# Substitutions in a nanobody designed against an archaeal SRP19

The starting design was a nanobody (VHH) modelled against the β-strands of the signal recognition particle 19 kDa protein (SRP19) from Nitrososphaerota. Each reported effect rests on a computed interface, and neither structures nor outcomes were measured.

Target sequence: MLKTRSRDYKVIWPVYFERRVSRGGGRRVPSKLALDNVTVDRIVKACRELGLEYEVFEGAYPSMWWRRTGYVVVKADGVKKEELIRRIASAMKKR

Starting design: QVQLVESGGGLVQAGGSLRLSCAASGFTYRVDEIYWYRQAPGKEREWVAAIGVSDGSTRYADSVKGRFTISRDNAKNTVYLQMNSLKPEDTAVYYCNVVEFITIDYANLYWGQGTQVTVSA

In silico complex, binder last:
């Protein structure tokens, strides 16, 4: 019953996707995949669409300039983090 | 060696009190907060409370504010959840949870096995 740690758990922060944040400030997607006002709820909806196992947490990025947005931890066995980020961004952008 | 073990659950009448314990030790990397979550049958797991490891700051879900208190005994590496004025809707399995940040990008995720709290009318 006790869950064990795995290095396949990737931390996904809303800042990764924010159009108004520079790459130096934490954005990890190109402008064409970036979005405004990214929330944990939007990330969760994308994870559900992609069939990803995830958990939501109430913490904050440890930057002085960052407010508590929460974050999502995604179990992504065998998927590189950059690819996971692109998949989530694409799912959030799709209408 | 990481350990995360809950105890203190049980059956209690509405209006009663229980104190849950979470023994949390053996972490190598950064842990910012320690959490309590709960899951009632047929429902999604929900956050209950958090305590900051460094500053002792506390945060609570609206449904438990004023009734539950999270605290920590640093010497024992134990986090407590004091639950007062219990209601039948507090019935759930309560989980202690830690996110251990290996880096800002990767974490180890730990959940205890849970402790059952049952509040009878």
């Amino acid at each position: 019953m006790l869950k064990t740690r795995s290095r396949d758990y990737k931390v996904i922060w809303p800042v990764y996707f924010e159009r108004r944040v520079s790459r130096g400030g934490g954005r990890r997607v190109p402008s064409k995949l970036a979005l405004d006002n990214v929330t944990v709820d939007r990330i969760v909806k994308a994870c559900r669409e992609l069939g990803l196992e995830y958990e939501v947490f109430e913490g904050a990025y440890p930057s002085m300039w960052w407010r508590r947005t929460g974050y999502v931890v995604v179990k992504a066995d065998g998927v590189k983090k950059e690819e996971l980020i692109r998949r989530i961004a694409s799912a959030m952008k799709k209408r | 060696q990481v350990q995360l073990v809950e105890s203190g659950g049980g059956l209690v009448q509405a209006g009663g009190s229980l104190r849950l314990s979470c023994a949390a030790s053996g972490f190598t990397y950064r842990v910012d907060e320690i959490y309590w979550y709960r899951q009632a049958p047929g429902k999604e797991r929900e956050w209950v409370a958090a305590i900051g490891v460094s500053d002792g700051s506390t945060r609570y879900a609206d449904s438990v504010k004023g009734r539950f208190t999270i605290s920590r005994d640093n010497a024992k590496n134990t986090v407590y959840l004091q639950m007062n004025s219990l209601k039948p809707e507090d019935t759930a399995v309560y989980y202690c949870n830690v996110v251990e940040f290996i880096t800002i990008d990767y974490a180890n995720l730990y959940w205890g096995q849970g402790t059952q709290v049952t509040v009878s009318a």

Numbering is sequential along each chain and follows no antibody scheme. Residues belong to the binder unless labelled as the target's.

The third binding loop, CDR3, paired its backbone with a target strand, Asp105 with target Val11 and Ala107 with target Tyr9. Asn97, Val99, Leu109 and framework Trp111 gathered around target Phe57, while Glu33 in CDR1 and Arg59 in CDR2 met target Arg68. Each design was compared with its parent sequence, the best obtained up to that point.

## 1. Ile104Thr and Asn108Tyr

When it came to Ile104Thr with Asn108Tyr, predicted binding got worse. In CDR3, Ile104 had packed against target Trp13, Tyr61 and Pro62, while Asn108 had grazed target Arg5 and Ser6. The variant could not be placed reliably. Small, polar threonine may suit those rings less well, although neither substitution was tested alone.

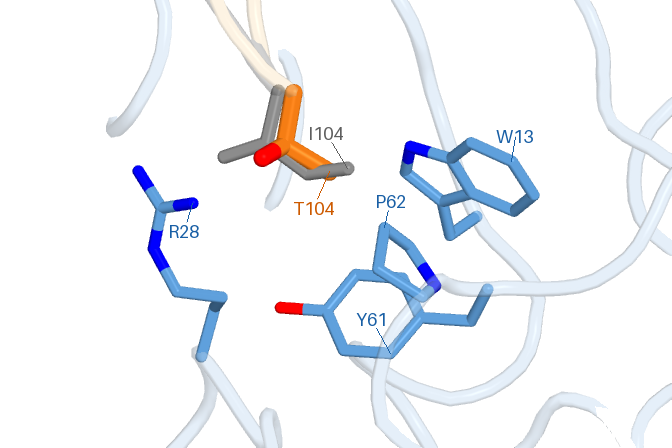
Ile104Thr beside target Trp13, Tyr61 and Pro62, with the old side chain gray, the new one orange and target residues blue. The close-ups each come from a single predicted structure, whose polar contacts are dashed; the text follows the consensus of the predictions, so the two can differ.

## 2. Asp105Glu and Ala107Thr

Relative to the parent sequence, Asp105Glu with Ala107Thr was predicted to bind far worse. Besides pairing with the target strand, Asp105 had formed salt bridges with target Arg28 and Lys81 and a hydrogen bond with target Tyr16. No dependable pose emerged. A longer acid or a branched neighbor may have disturbed this closely fitted segment.

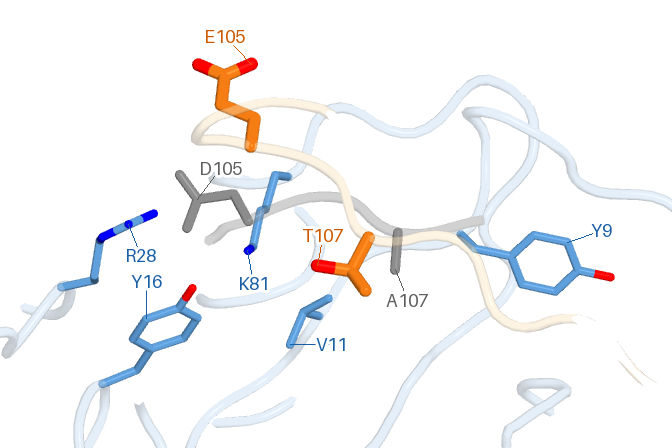
Asp105Glu and Ala107Thr laid onto the parent pose, with target Tyr9, Val11, Tyr16, Arg28 and Lys81.

## 3. Arg59Gly

Upon Arg59Gly, the complex was predicted to form far less readily. Arg59 had rested against target Glu58 and Arg68, despite sharing the latter's charge. The variant's placement was uncertain, but removing the side chain presumably cost more in packing than it relieved in repulsion.

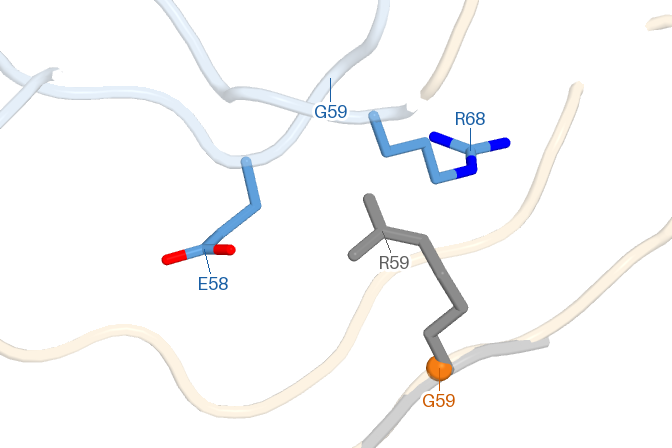
Arg59Gly laid onto the parent pose, with target Glu58, Gly59 and Arg68.

## 4. Glu33Asn

The effect of Glu33Asn on computed binding was favorable. Glu33 had formed a salt bridge with target Arg68, whereas asparagine only brushed target Glu58, Gly59 and Arg68. Elsewhere, Arg59 gained a salt bridge with target Glu58, and Tyr35 a hydrogen bond with target Tyr71. A small, neutral amide may have let these neighbors settle. This design became the parent sequence.

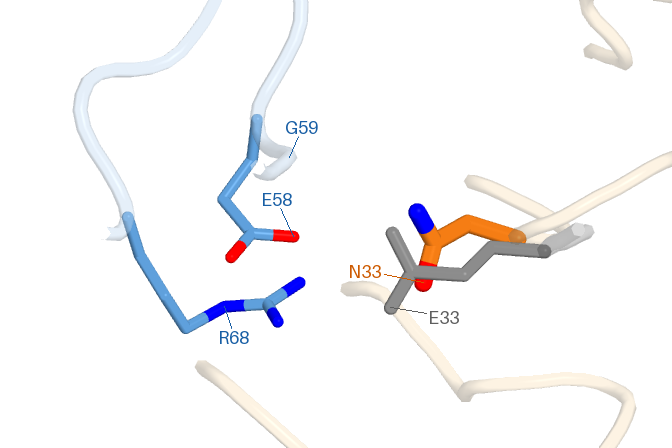
Glu33Asn with target Glu58, Gly59 and Arg68.

## 5. Arg30Leu

With Arg30Leu, modelled binding got worse. Arg30 in CDR1 had lightly touched target Pro62, and leucine kept no steady contact. Ala107 also lost its backbone hydrogen bond with target Tyr9, a change the local contacts did not explain.

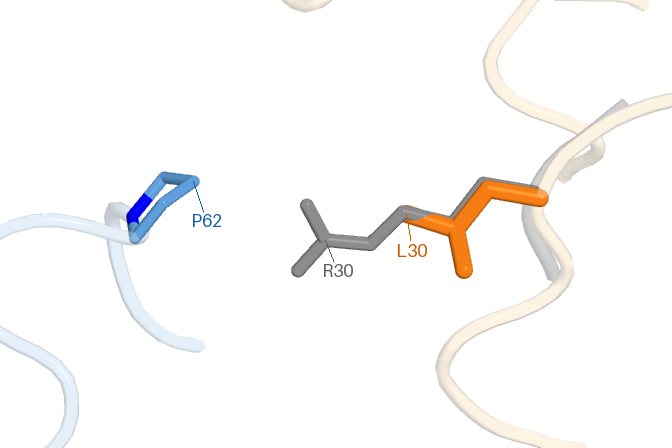
Arg30Leu with target Pro62.

## 6. Asn108Phe and Leu109Val

Compared with the parent sequence, Asn108Phe with Leu109Val was expected to bind worse. Position 108 still lay against target Ser6. Valine retained target Phe57 and Val73 but no longer reached target Tyr9, suggesting that it was too short. Tyr35 also lost its contacts with target Phe57 and Tyr71, and Tyr37 its hydrogen bond to the backbone of target Val56.

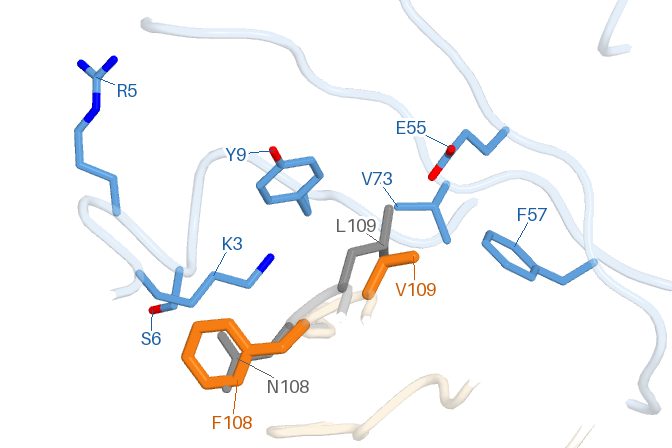
Leu109Val and Asn108Phe with target Ser6, Tyr9, Phe57 and Val73.

## 7. Gly52Ser and Ile104His

After Gly52Ser and Ile104His, the complex was predicted to form less readily. Position 52 in CDR2 had no stable contact in either form. Histidine gave up isoleucine's packing against target Trp13, Tyr61 and Pro62 for glancing contacts, and Asp105 lost its hydrogen bond with target Tyr16. As in design 1, a more polar residue may have suited this patch poorly.

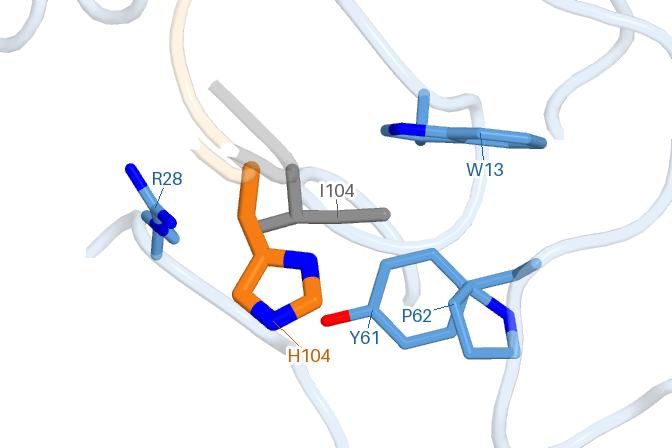
Ile104His with target Trp13, Arg28, Tyr61 and Pro62.

## 8. Asn97Pro, Thr103Asp and Asn108Phe

The combined effect of Asn97Pro, Thr103Asp and Asn108Phe on predicted binding was favorable. Proline packed against target Phe57, which asparagine had only grazed, and Phe108 extended its position's contact from target Ser6 to target Arg5 and Arg7. Position 103 stayed out of steady contact. Framework Arg45 gained a salt bridge with target Glu55, although Ile104 let go of target Trp13. Added nonpolar packing may have helped, but no substitution was isolated. All three were carried forward.

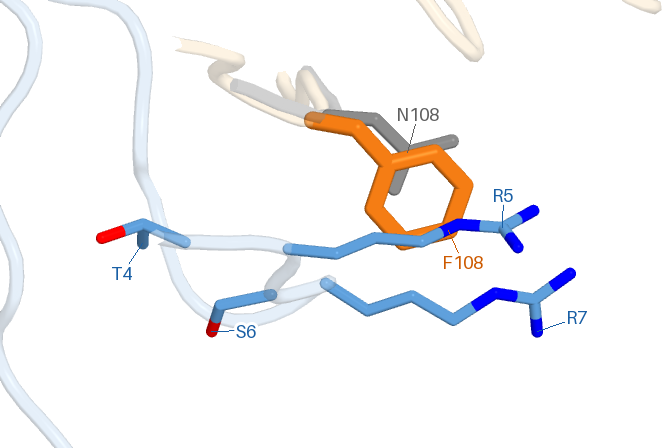
Asn108Phe with target Thr4, Arg5, Ser6 and Arg7.

## 9. Phe108Met and Tyr110Arg

When it came to Phe108Met with Tyr110Arg, predicted binding got better. Methionine only skimmed target Ser6, Arg7 and Asp8, replacing the ring's fuller packing. Arg110 lay against target Ser6, whereas tyrosine had hydrogen-bonded to target Arg5. These lighter contacts did not explain the gain. Both substitutions entered the parent sequence.

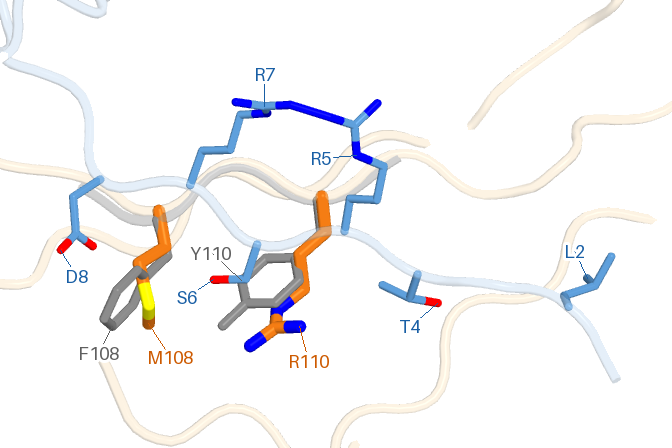
Phe108Met and Tyr110Arg with target Arg5, Ser6, Arg7 and Asp8.

## 10. Asn33Arg and Tyr35Val

Relative to the parent sequence, Asn33Arg with Tyr35Val was predicted to bind far worse. Arg33 gained a salt bridge with target Glu58 but brought positive charge near target Arg68. Valine lost all of Tyr35's contacts, including packing against target Phe57 and hydrogen bonds to target Tyr71 and the target Glu58 backbone. Either change could have outweighed the new bridge.

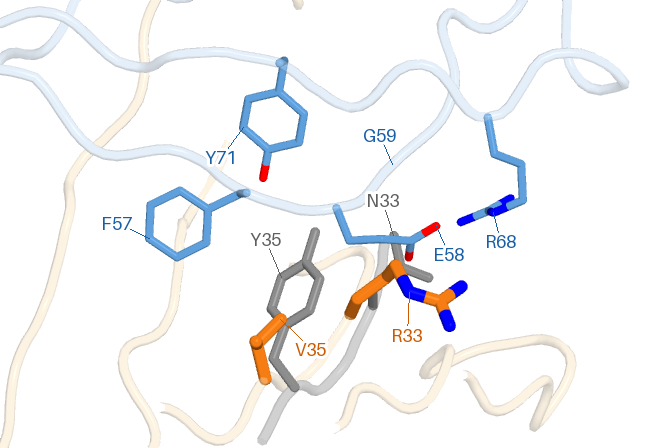
Asn33Arg and Tyr35Val with target Phe57, Glu58, Arg68 and Tyr71.

## 11. Asn33Leu and Met108Asn

Upon Asn33Leu and Met108Asn, the modelled complex formed far less readily. Leucine pressed a nonpolar group against charged target Glu58, and Asn108 lost methionine's light contacts. In the framework, Tyr37 lost its hydrogen bond to the target Glu58 backbone and Trp111 its packing against target Phe57, suggesting a wider disturbance.

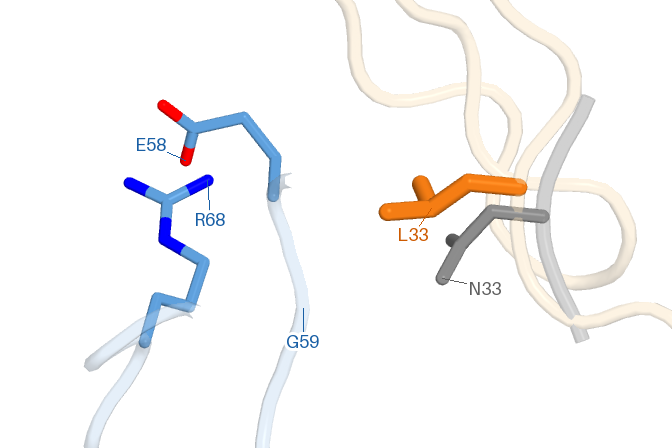
Asn33Leu with target Glu58, Gly59 and Arg68.

## 12. Arg59Lys and Ile102Asp

The effect of Arg59Lys with Ile102Asp on computed binding was strongly detrimental. Lysine preserved the salt bridge with target Glu58 but not the packing against target Arg68, which may need arginine's flat guanidinium group. Asp102 lost isoleucine's faint contact with target Asp8, possibly through charge repulsion. Tyr37 and Trp111 lost the same contacts as in design 11.

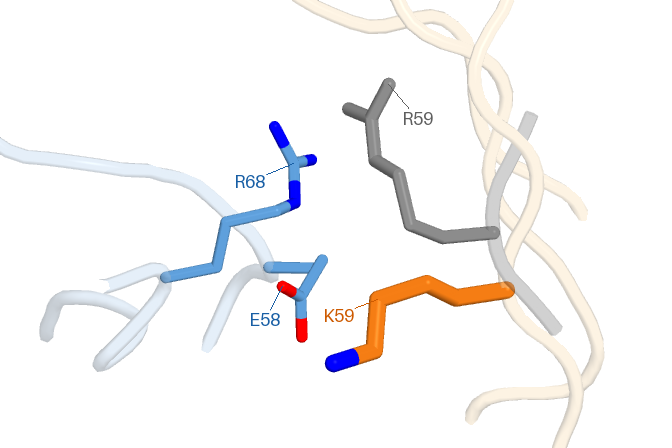
Arg59Lys with target Glu58 and Arg68.

## 13. Met108Phe

With Met108Phe, predicted binding got much worse. Methionine had only brushed target Ser6, Arg7 and Asp8, yet the variant had no reliable pose. This single change showed a computed preference for methionine when Arg110 was present, perhaps because a flexible chain fitted more easily than a ring.

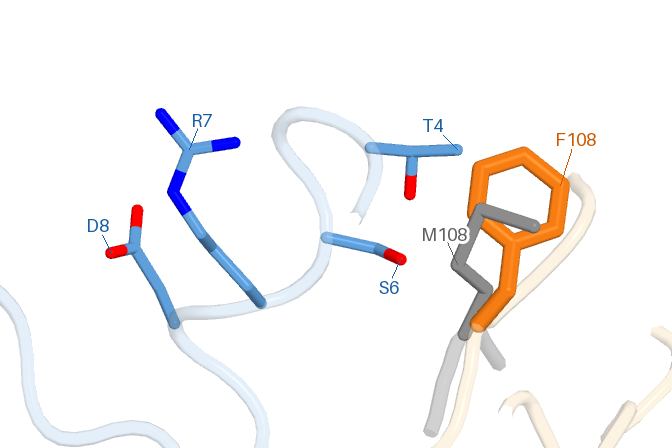
Met108Phe with target Thr4, Ser6, Arg7 and Asp8.

## 14. Gly52Ser, Met108Phe and Arg110Tyr

Against the parent sequence, the design with Gly52Ser, Met108Phe and Arg110Tyr was expected to bind worse. It recreated design 8 apart from Ser52, which made no lasting contact. Phe108 again packed along target Arg5, Ser6 and Arg7, and position 110 shifted from target Ser6 to target Arg5. As in design 9, fuller packing here did not mean better predicted binding.

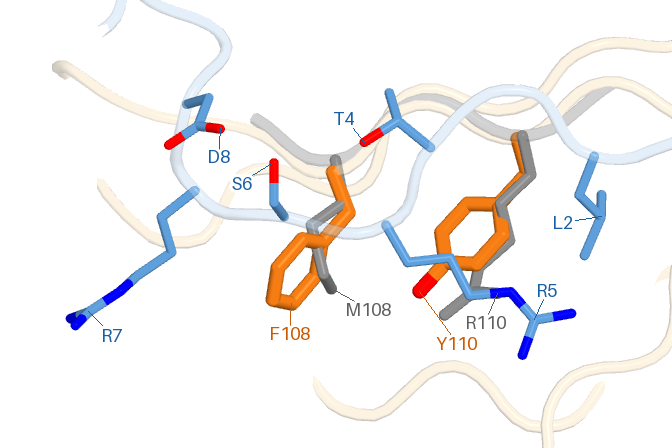
Met108Phe and Arg110Tyr with target Arg5, Ser6, Arg7 and Asp8.

## 15. Asn33Lys and Arg110Leu

Following Asn33Lys and Arg110Leu, the complex was predicted to form far less readily. Like arginine before it, Lys33 bridged to target Glu58 while approaching the like-charged target Arg68. Leu110 lost the contact with target Ser6, and Tyr37 its bond to the target Glu58 backbone. Both repulsion and lost contacts may have contributed.

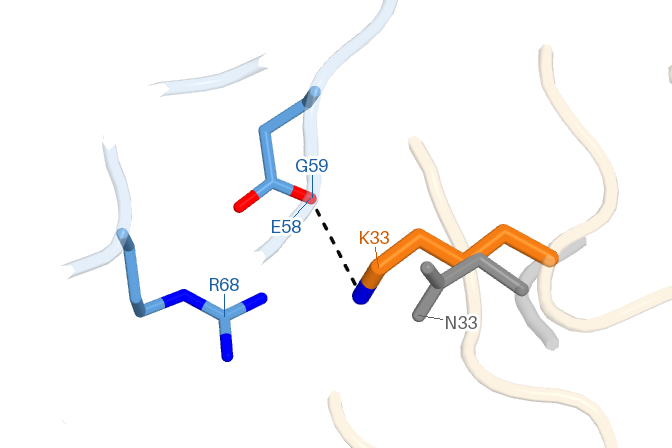
Asn33Lys with target Glu58, Gly59 and Arg68.

## 16. Arg59Ile, Asp105Ile and Leu109Phe

The effect of Arg59Ile, Asp105Ile and Leu109Phe on modelled binding was strongly detrimental. The variant could not be positioned with confidence. Isoleucines could not replace the salt bridges of Arg59 with target Glu58 or of Asp105 with target Arg28 and Lys81. Phenylalanine may also have crowded leucine's site at target Tyr9, Glu55 and Phe57.

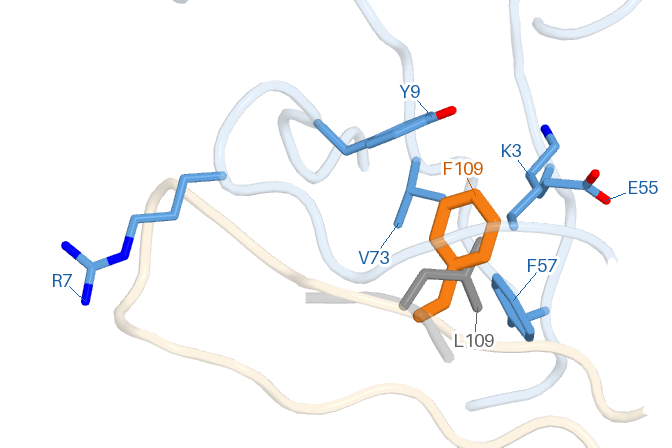
Leu109Phe with target Tyr9, Glu55, Phe57 and Val73.

## 17. Phe101Pro and Tyr106Met

As for Phe101Pro with Tyr106Met, predicted binding got far worse. In CDR3, Phe101 had covered target Val11 and Tyr71, and Tyr106 had lain against target Lys10. No trustworthy pose was obtained. Losing the aromatic rings probably reduced packing, and proline may have distorted the loop.

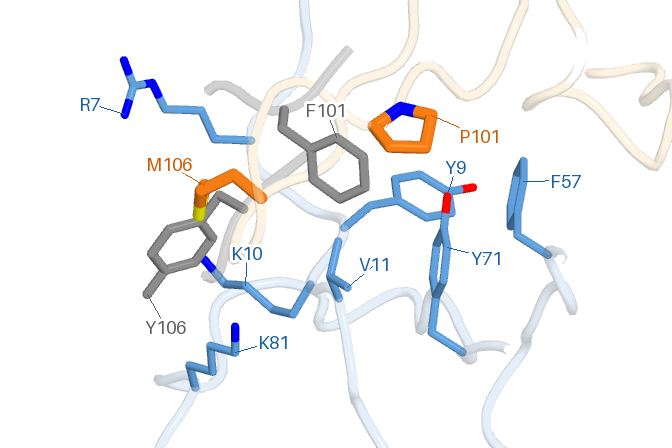
Tyr106Met and Phe101Pro with target Lys10, Val11 and Tyr71.

## 18. Asn33Glu and Arg110Tyr

Relative to the parent sequence, Asn33Glu with Arg110Tyr was predicted to bind far worse. Glu33 recovered its salt bridge with target Arg68, while Tyr110 lost arginine's contact with target Ser6. The result agreed with the preference for asparagine in design 4, although the two reversions were not separated.

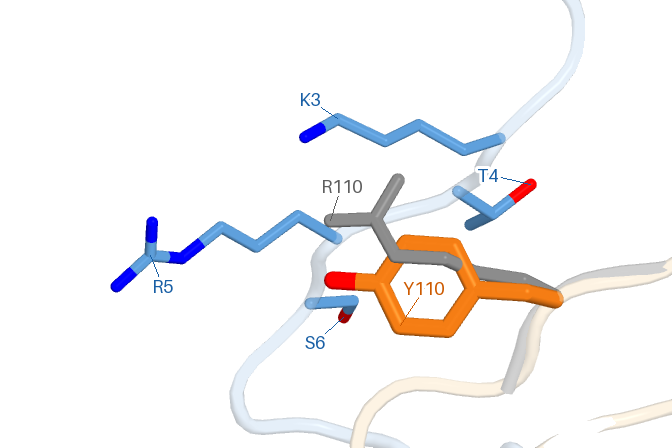
Arg110Tyr with target Lys3, Thr4, Arg5 and Ser6.

## 19. Asn33Phe, Tyr35Phe and Leu109Ile

Upon Asn33Phe, Tyr35Phe and Leu109Ile, the modelled complex formed far less readily. Position 33 remained in marginal contact. Phe35 kept the ring's packing but, lacking a hydroxyl, lost the hydrogen bonds to target Tyr71 and the target Glu58 backbone. Ile109 exchanged target Tyr9 for target Val73, and Tyr37 and Trp111 again lost contacts. Any of these losses may have mattered.

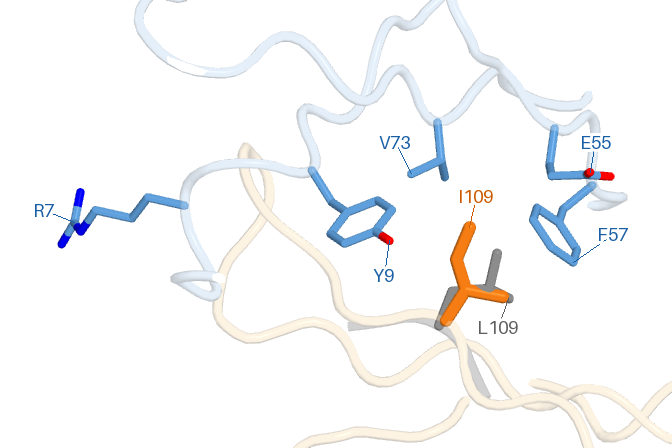
Leu109Ile with target Tyr9, Glu55, Phe57 and Val73.

## The final design and the target's preferences

Design 9 was the best overall, with a confidently modelled interface and far better predicted binding than the start. It carried Glu33Asn, Asn97Pro, Thr103Asp, Asn108Met and Tyr110Arg.

Final sequence: QVQLVESGGGLVQAGGSLRLSCAASGFTYRVDNIYWYRQAPGKEREWVAAIGVSDGSTRYADSVKGRFTISRDNAKNTVYLQMNSLKPEDTAVYYCPVVEFIDIDYAMLRWGQGTQVTVSA

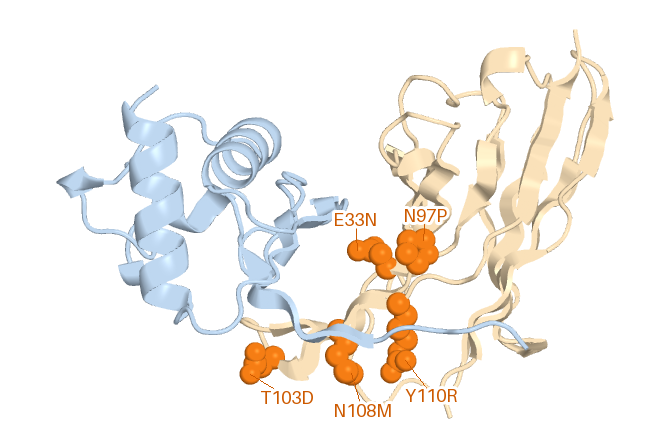
The final complex, with the target pale blue, the binder pale orange and side chains that differ from the start as orange spheres.

The predictions favored a binder that surrounded target Phe57 with aromatic and nonpolar residues: Tyr35, Tyr37, Pro97, Val99, Leu109 and Trp111, with both tyrosines also supplying hydrogen bonds. They favored CDR3 backbone pairing through a short acid at 105 and a small residue at 107, supported by rings at 101 and 106 and a hydrophobic side chain at 104. Salt bridges joined Asp105 to target Arg28 and Lys81, Arg59 to target Glu58, and the unvaried Glu44 and Arg45 to target Arg48 and Glu55, respectively.

Single substitutions supported arginine at 30 and 59, small, neutral asparagine at 33, and flexible methionine at 108 alongside Arg110. On the less direct evidence of combined substitutions, the predictions favored avoiding bulky or positive residues at 33, loss of the hydroxyl at 35, polar residues at 104, and replacement of Asp105 or Leu109. Near target Glu58 and Arg68, they favored preserving the surrounding hydrogen bonds and packing over adding a salt bridge from position 33.